Designing a minibinder against a DUF1289 domain-containing protein

An arginine near the end of the target chain is the most distinctive residue of this site, with a long side chain that offers both a positive charge and a surface to pack against. Around it lie glutamates, lysines and leucines, largely on helices. The target is a DUF1289 domain-containing protein from Gammaproteobacteria, possibly just one domain of it. Every structure and every statement about binding here comes from computation, not experiment.

The target sequence is: MSRLLSTPCIGICSSGMGDDVCRGCKRFAYEVIDWNAYTEQERQLIKERLDNFLIKIITLKLQLVDLKRLMFMLNEEHIAFVQAQSPYLWIYDLLKVRSRQEIDPQTWGFRVHQDHQHLSIQSLHESIEEEFFELSKAHYERYIAPGAVN

The starting binder, 73 residues long, is: NSISEENLSPEEKEKRREMFYKMKKHRDPEKLLAPMSKEQKIDALEFALEQGDELSPSDQIYFKLLLLEYKNQ

In silico complex, binder last:
């Protein structure tokens, strides 16, 4: 089932003593540890949180312009996507899969914001990953961490 | 933003810094900002982002997203 992709942090989420967020999957360390004990509803809530964070980060970098064009190109290039998800998550997956390639955003139906147009696809994807990690970390520190300032 | 700096008394500058430190310490800055006007929320967040090194990278992203959210209201 495509939902099996929801546990991608196999052995990479070594949440060392100082990491409260997995750098790979951006889940909180305790969520990675407890993952198999969660109900499906609990896992879905975590996925929704992470998807929402990621969409926010992606929209800082780029804008969807032509949904039909994006879908056409993903199908033509045989890049799997979950149709019920936000198209911004499809663009994220595209950048991840094709990070070492040149992608013309207009051909794929999106536009990179002017401040980021100088970046290679690899650099763009890396900046999204870093900021996604930082957003997840900010959320942990403010809402989850014991002794967080109220 | 440059207009705000030109027109600020020492007391107003101190109040900006006090709000900045409150925003850094408060678990939920949206609750802290909630009673303020849209313009005041934007001013507080812009000031916070201008403080650079005093914000962690995590807070820089967090406040940047809040700022954009309020600007789009």

The binder's fourth helix lies along the target from L60 and L135 to that arginine, R142. The end of its first helix and the following loop also reach R142. Each candidate makes substitutions in the incumbent, the best design so far, and is compared with it. Substituted positions always belong to the binder, and the residues they touch to the target.

What happens with I61V and L68Q, both in the fourth helix? I61 packs on the target's E131 and L135, while L68 only grazes L60. Predicted binding is greatly improved, and this candidate becomes the incumbent. V61 keeps both partners and adds E134, Q68 settles against L60, and the binder's K64 gains a salt bridge to E131. A smaller side chain at 61 may let the helix sit closer, though the two substitutions cannot be judged apart.

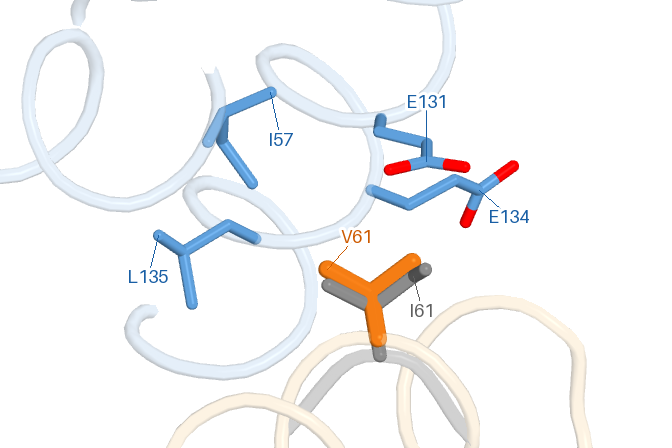
I61V beside the target's I57, E131, E134 and L135, with the old side chain gray, the new one orange and target residues blue. These views use one predicted model apiece and draw its polar contacts as dashes; the text counts only contacts that most of the models share.

How does the new incumbent take D59E and V61K? D59 forms a salt bridge with R142, and V61 rests on E131, E134 and L135. The pair is predicted to weaken binding sharply, and no reliable complex emerges. Lysine might seem suited to the nearby glutamates, but it probably fits poorly where a compact group meets L135.

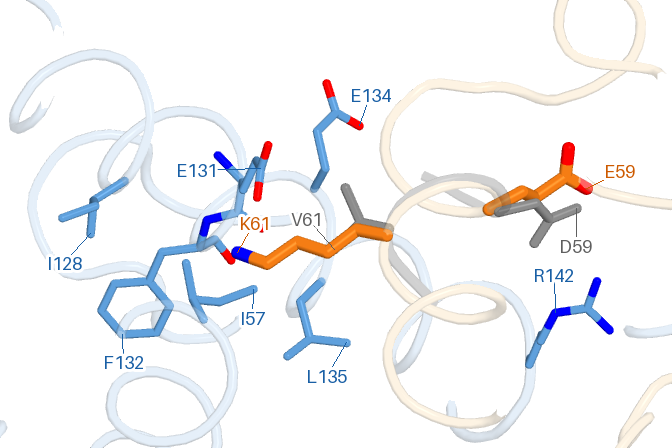
V61K and D59E laid onto the earlier design's pose, near the target's E131, E134, L135 and R142.

What about V61N, together with P29Y in the second helix? P29 lies against R142, and V61 has the same three partners. Predicted binding is greatly reduced, with the binder's placement left uncertain. Asparagine is close to valine in size but polar, so it may be costly to bury against L135. Losing the rigid proline could also unsettle the start of its helix.

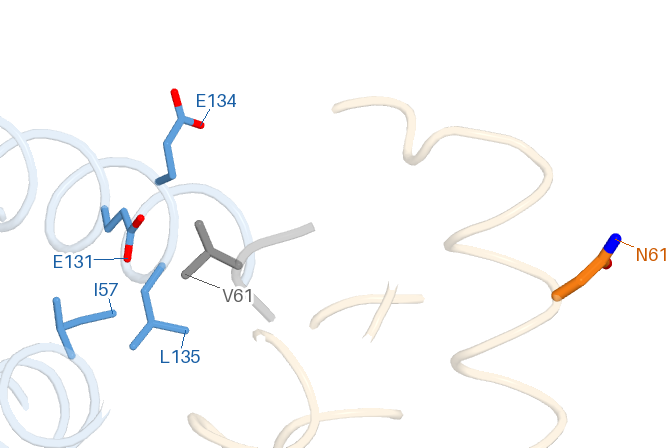
V61N laid onto the earlier design's pose, among the target's I57, E131, E134 and L135.

How do M23I and K24E fare in the first helix? The backbone of M23 hydrogen bonds to R142, which K24 only brushes. Predicted binding is reduced. The backbone hydrogen bond passes to E24, and I23 hardly reaches the arginine. One bond replaces another, so the contacts do not readily explain the loss.

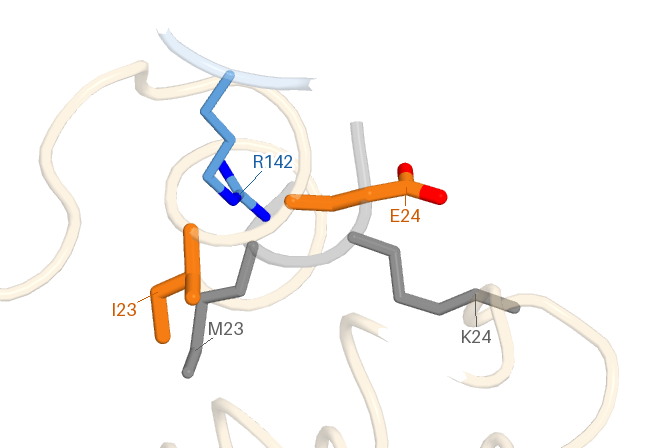
K24E and M23I beside the target's R142.

What follows from I42V and D59R? I42, in the third helix, has no lasting contact with the target, while D59 pairs with R142. This candidate is predicted to weaken binding greatly. Neither new residue holds a steady contact, and the binder's M23, H26 and P29 also let go of R142. Its R27 gains hydrogen bonds to the backbone of E141 and A145, and its Y62 gains one to R142. The cost could lie in this rearrangement or in altered packing within the binder, so the charge reversal cannot be singled out.

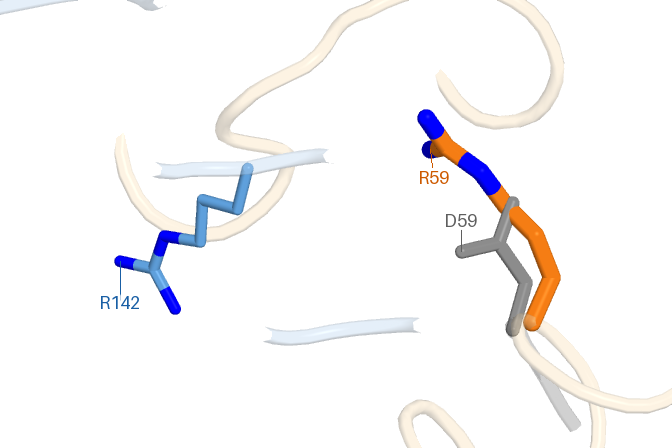
D59R near the target's R142.

What do K24L and Y62W bring? K24 skims R142, whereas Y62 packs on L135, A138, H139 and R142 and hydrogen bonds to Y143. Predicted binding falls a long way. L24 remains marginal, and W62 touches all five residues but makes no hydrogen bond. The tyrosine's hydroxyl or its narrower ring may matter, although the leucine could contribute to the loss.

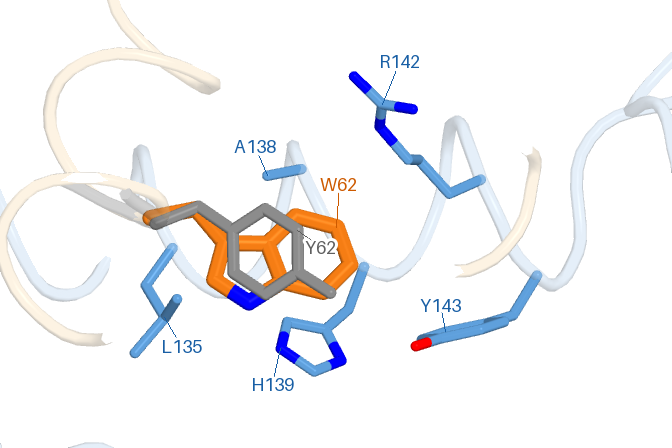
Y62W among the target's L135, A138, H139, R142 and Y143.

How does the fourth helix respond to S58E and F63Y? S58 hydrogen bonds to E134 through both backbone and side chain and sits against A138, while F63 scarcely meets R142. Predicted binding is much reduced, and the model finds no convincing arrangement. A glutamate at 58 would plausibly crowd A138 and be repelled by the target's E134 and E141.

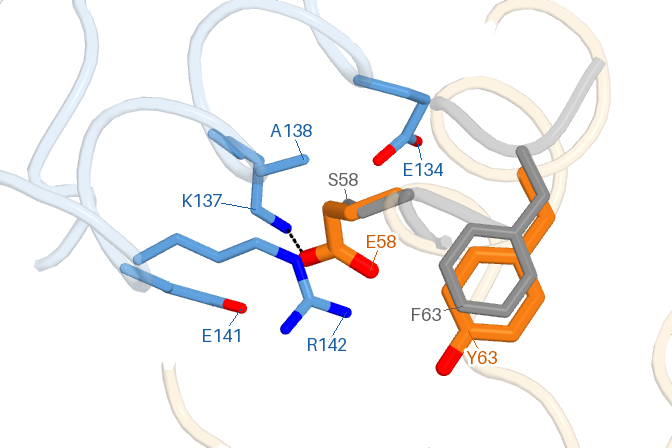
S58E and F63Y with the target's E134, K137, A138, E141 and R142.

What is the effect of D59S with L65H? D59 supplies the salt bridge to R142, and L65 nestles among K56, I57, L60 and L135. The substitutions are predicted to weaken binding severely, leaving no dependable pose. Serine gives up the charge pair, and histidine brings a polar ring to a largely hydrophobic patch. Either might be responsible.

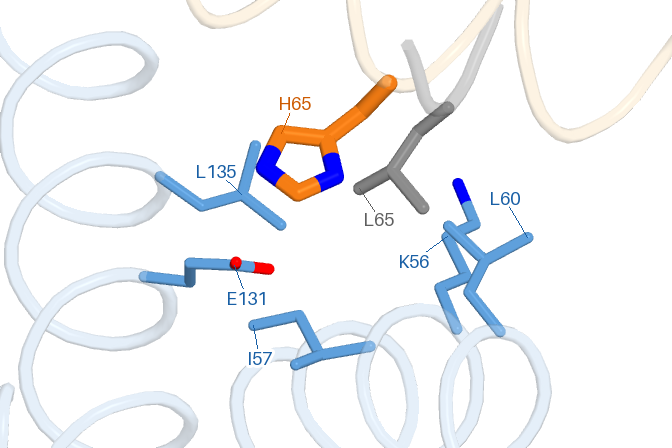
L65H among the target's K56, I57, L60, E131 and L135.

What happens when M23D and R27E put two acids near the target's arginine? M23 bonds to R142 through its own backbone, and R27, in the loop, hydrogen bonds to the backbone of R142. Predicted binding is greatly reduced, and the binder has no well-defined position. Opposite charge alone is evidently not enough. A glutamate side chain cannot donate a hydrogen bond to a backbone carbonyl as arginine can, which may be part of the reason.

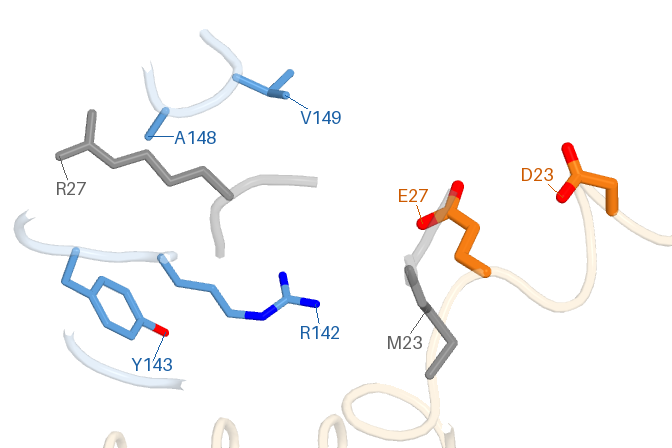
R27E and M23D laid onto the earlier design's pose, near the target's R142, Y143, A148 and V149.

How does Y62W do with S58V as its partner? S58 bonds to E134 and touches A138, and Y62 spans L135 to Y143. Predicted binding again drops steeply, this time without a trustworthy complex. Both hydroxyls are gone and both side chains are bulkier, which may prevent a close approach to A138. Tryptophan has now appeared in two losses, though never alone.

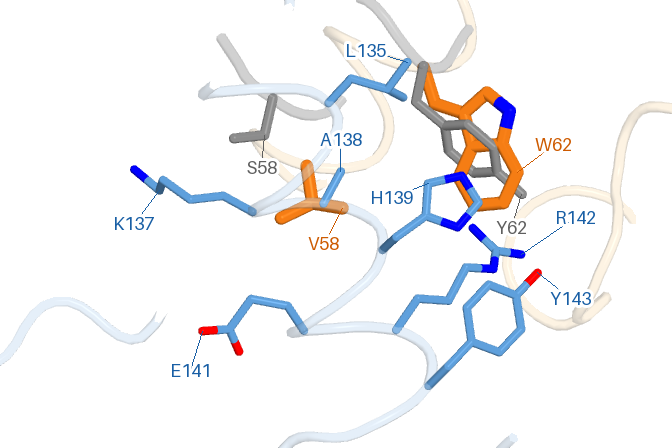
S58V and Y62W facing the target's L135, K137, A138, E141, R142 and Y143.

What comes of V61K and L65F, one helical turn apart? V61 touches E131, E134 and L135, while L65 shares L135 and also meets K56, I57 and L60. The pair is predicted to weaken binding greatly, and its docking is unresolved. Two longer or bulkier side chains around L135 may hold the helix away from the target.

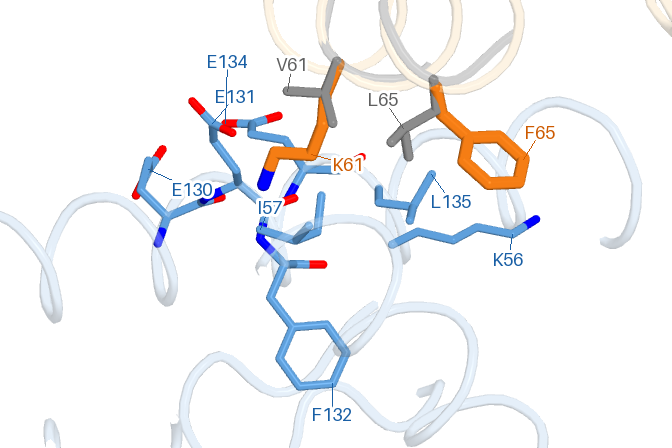
L65F and V61K laid onto the earlier design's pose, near the target's K56, I57, E131, E134 and L135.

How does the loop handle R27A and D28Y? R27 bonds to the backbone of R142, and D28 makes only glancing contact with Y143. Predicted binding is far lower, with no credible pose. Like the earlier glutamate, alanine cannot supply the arginine's side-chain hydrogen bond, which hints that R27 helps anchor the loop. The tyrosine's part is unknown.

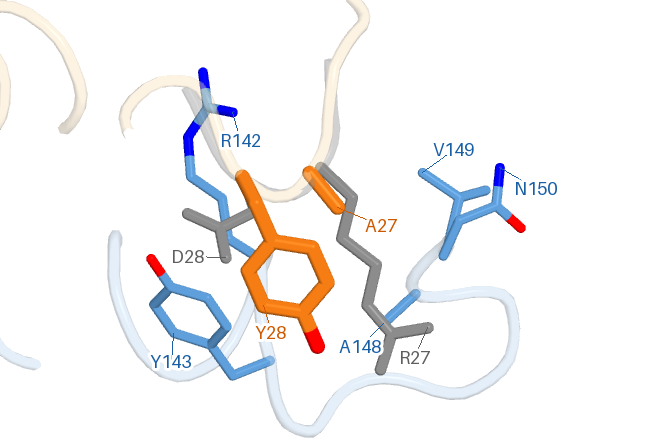
R27A and D28Y near the target's R142, Y143, A148, V149 and N150.

What about two aromatic rings, D28F and L65Y? D28 lies at the edge of Y143, and L65 packs on K56, I57, L60 and L135. Predicted binding is reduced. F28 packs on R142 and Y143, and Y65 keeps all four partners while adding a hydrogen bond to E131. The binder's R27 gains contacts too, but its M23 and P29 lose theirs with R142. The rings may shift the fit, and the added contacts do not make a better design.

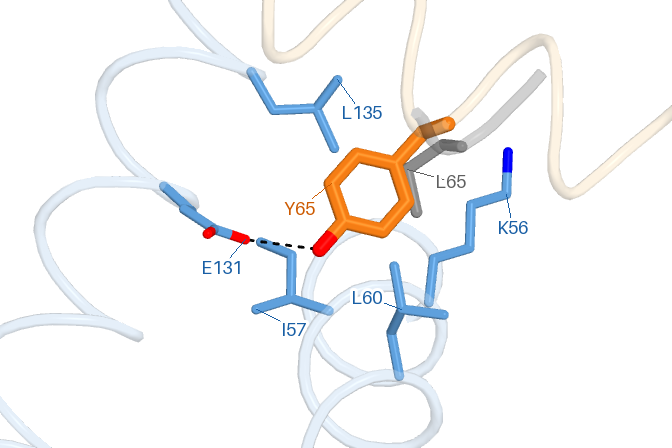
L65Y among the target's K56, I57, L60, E131 and L135.

What results from combining M23I and D59E? Both original residues engage R142, M23 by its backbone and D59 by its charge. Predicted binding is greatly reduced, and the complex cannot be modelled with confidence. Glutamate keeps the charge but reaches farther, so geometry may be at issue. However, M23I also appeared in an earlier loss.

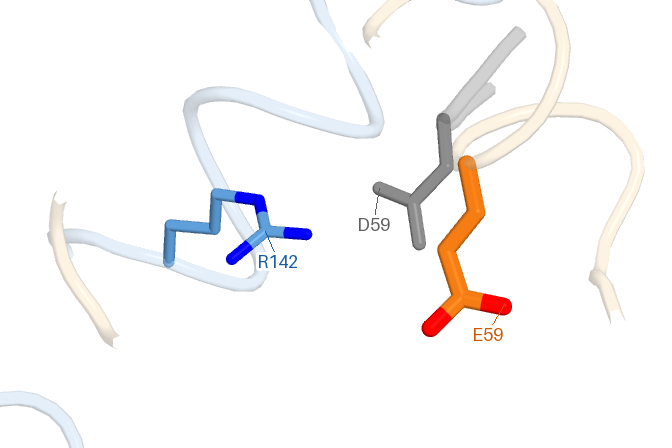
D59E beside the target's R142.

What do K15A and L65V do? K15, in the first helix, has no steady partner on the target, and L65 touches K56, I57, L60 and L135. They are predicted to strengthen binding greatly, and the candidate becomes the incumbent. A15 stays clear of the target, and V65 touches only K56 and L135. The binder's S58 trades its side-chain hydrogen bond with E134 for one with E141 and now packs on E134, while its Q68 gains a hydrogen bond to T59. The smaller valine may let the helix reseat, although alanine could help by stabilizing the first helix.

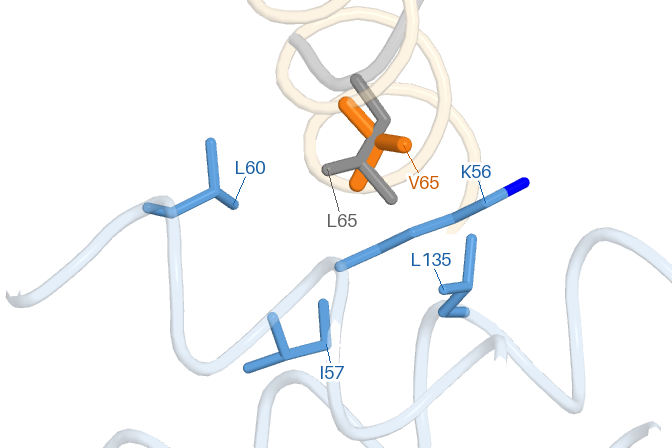
L65V beside the target's K56, I57, L60 and L135.

How does this incumbent respond to H26Y and V65Q? The backbone of H26, in the loop, bonds to R142, and V65 rests on K56 and L135. Predicted binding is sharply reduced, and no clear pose remains. Glutamine is longer and more polar than valine, so the result fits a preference for a compact hydrophobic group at 65, without clearing the tyrosine.

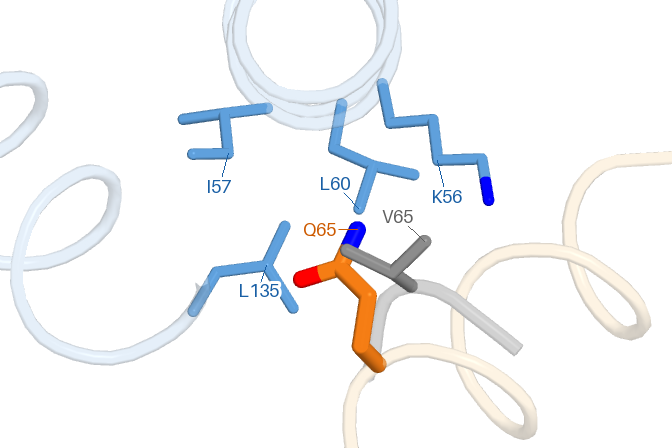
V65Q near the target's K56, I57, L60 and L135.

What happens with Q68R and E69I, toward the end of the fourth helix? Q68 hydrogen bonds to T59 and packs on T59 and L60, while E69 packs on K56 and forms a salt bridge with it. The change is predicted to weaken binding greatly. R68 retains only L60, I69 hardly meets K56, and the binder's S58 loses contacts with E134, K137 and E141. The two polar links probably help hold the whole helix in place.

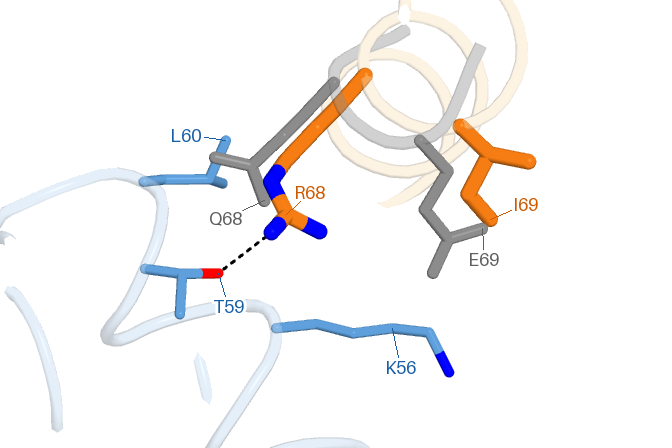
Q68R and E69I with the target's K56, T59 and L60.

How does D59R fare on this incumbent, accompanied by S4P? S4, in a loop at the start of the chain, makes no steady target contact, and D59 still pairs with R142. Predicted binding is improved, and both substitutions are kept. Neither new residue touches the target steadily. The binder's P57 gains packing on E134, while its M23 and H26 lose their hydrogen bonds to R142 and its D28 loses one to Y143. These contacts do not explain the gain. Since D59R earlier accompanied a large loss, its effect may depend on the surrounding sequence, or the partner substitutions may account for the difference.

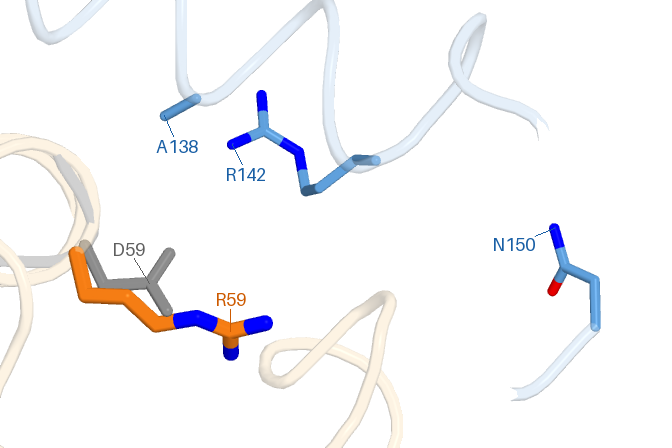
D59R near the target's A138, R142 and N150.

That candidate is the best overall, carrying S4P, K15A, D59R, I61V, L65V and L68Q. Its predicted binding is far better than the starting design's, and its interface is modelled with confidence.

Its sequence is: NSIPEENLSPEEKEARREMFYKMKKHRDPEKLLAPMSKEQKIDALEFALEQGDELSPSRQVYFKVLLQEYKNQ

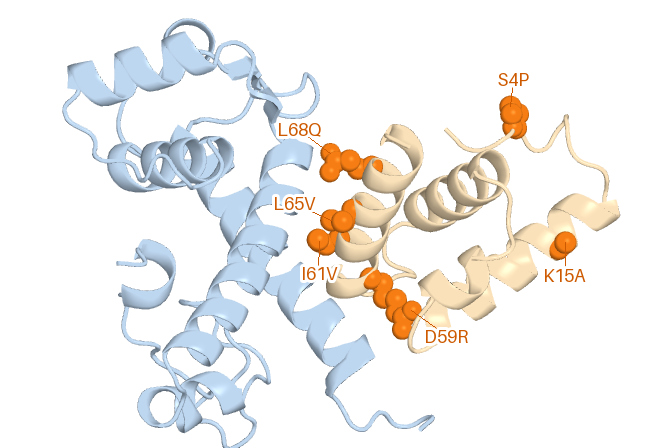
The whole final complex, with the target pale blue, the binder pale orange and the side chains that differ from the start shown as orange spheres.

The predictions favor a closely seated helix with small hydrophobic side chains in the middle and polar links at either end. On the binder, that means valine at 61 and 65, flanking the target's L135. Serine at 58 fits against A138 and hydrogen bonds to E134 and E141, and tyrosine at 62 covers A138 and R142. Farther along, K64 pairs with the target's E131, Q68 bonds to T59, and E69 pairs with K56. In the binder's loop, R27 hydrogen bonds to the target's backbone at E141, R142, A145 and P146. A salt bridge to R142 proves dispensable.

The predictions disfavor lysine or asparagine at 61, rings or glutamine at 65, larger side chains at 58, tryptophan at 62, and removing R27 or the polar pair at 68 and 69. Because every substitution came with a partner, these are patterns across candidates rather than isolated effects.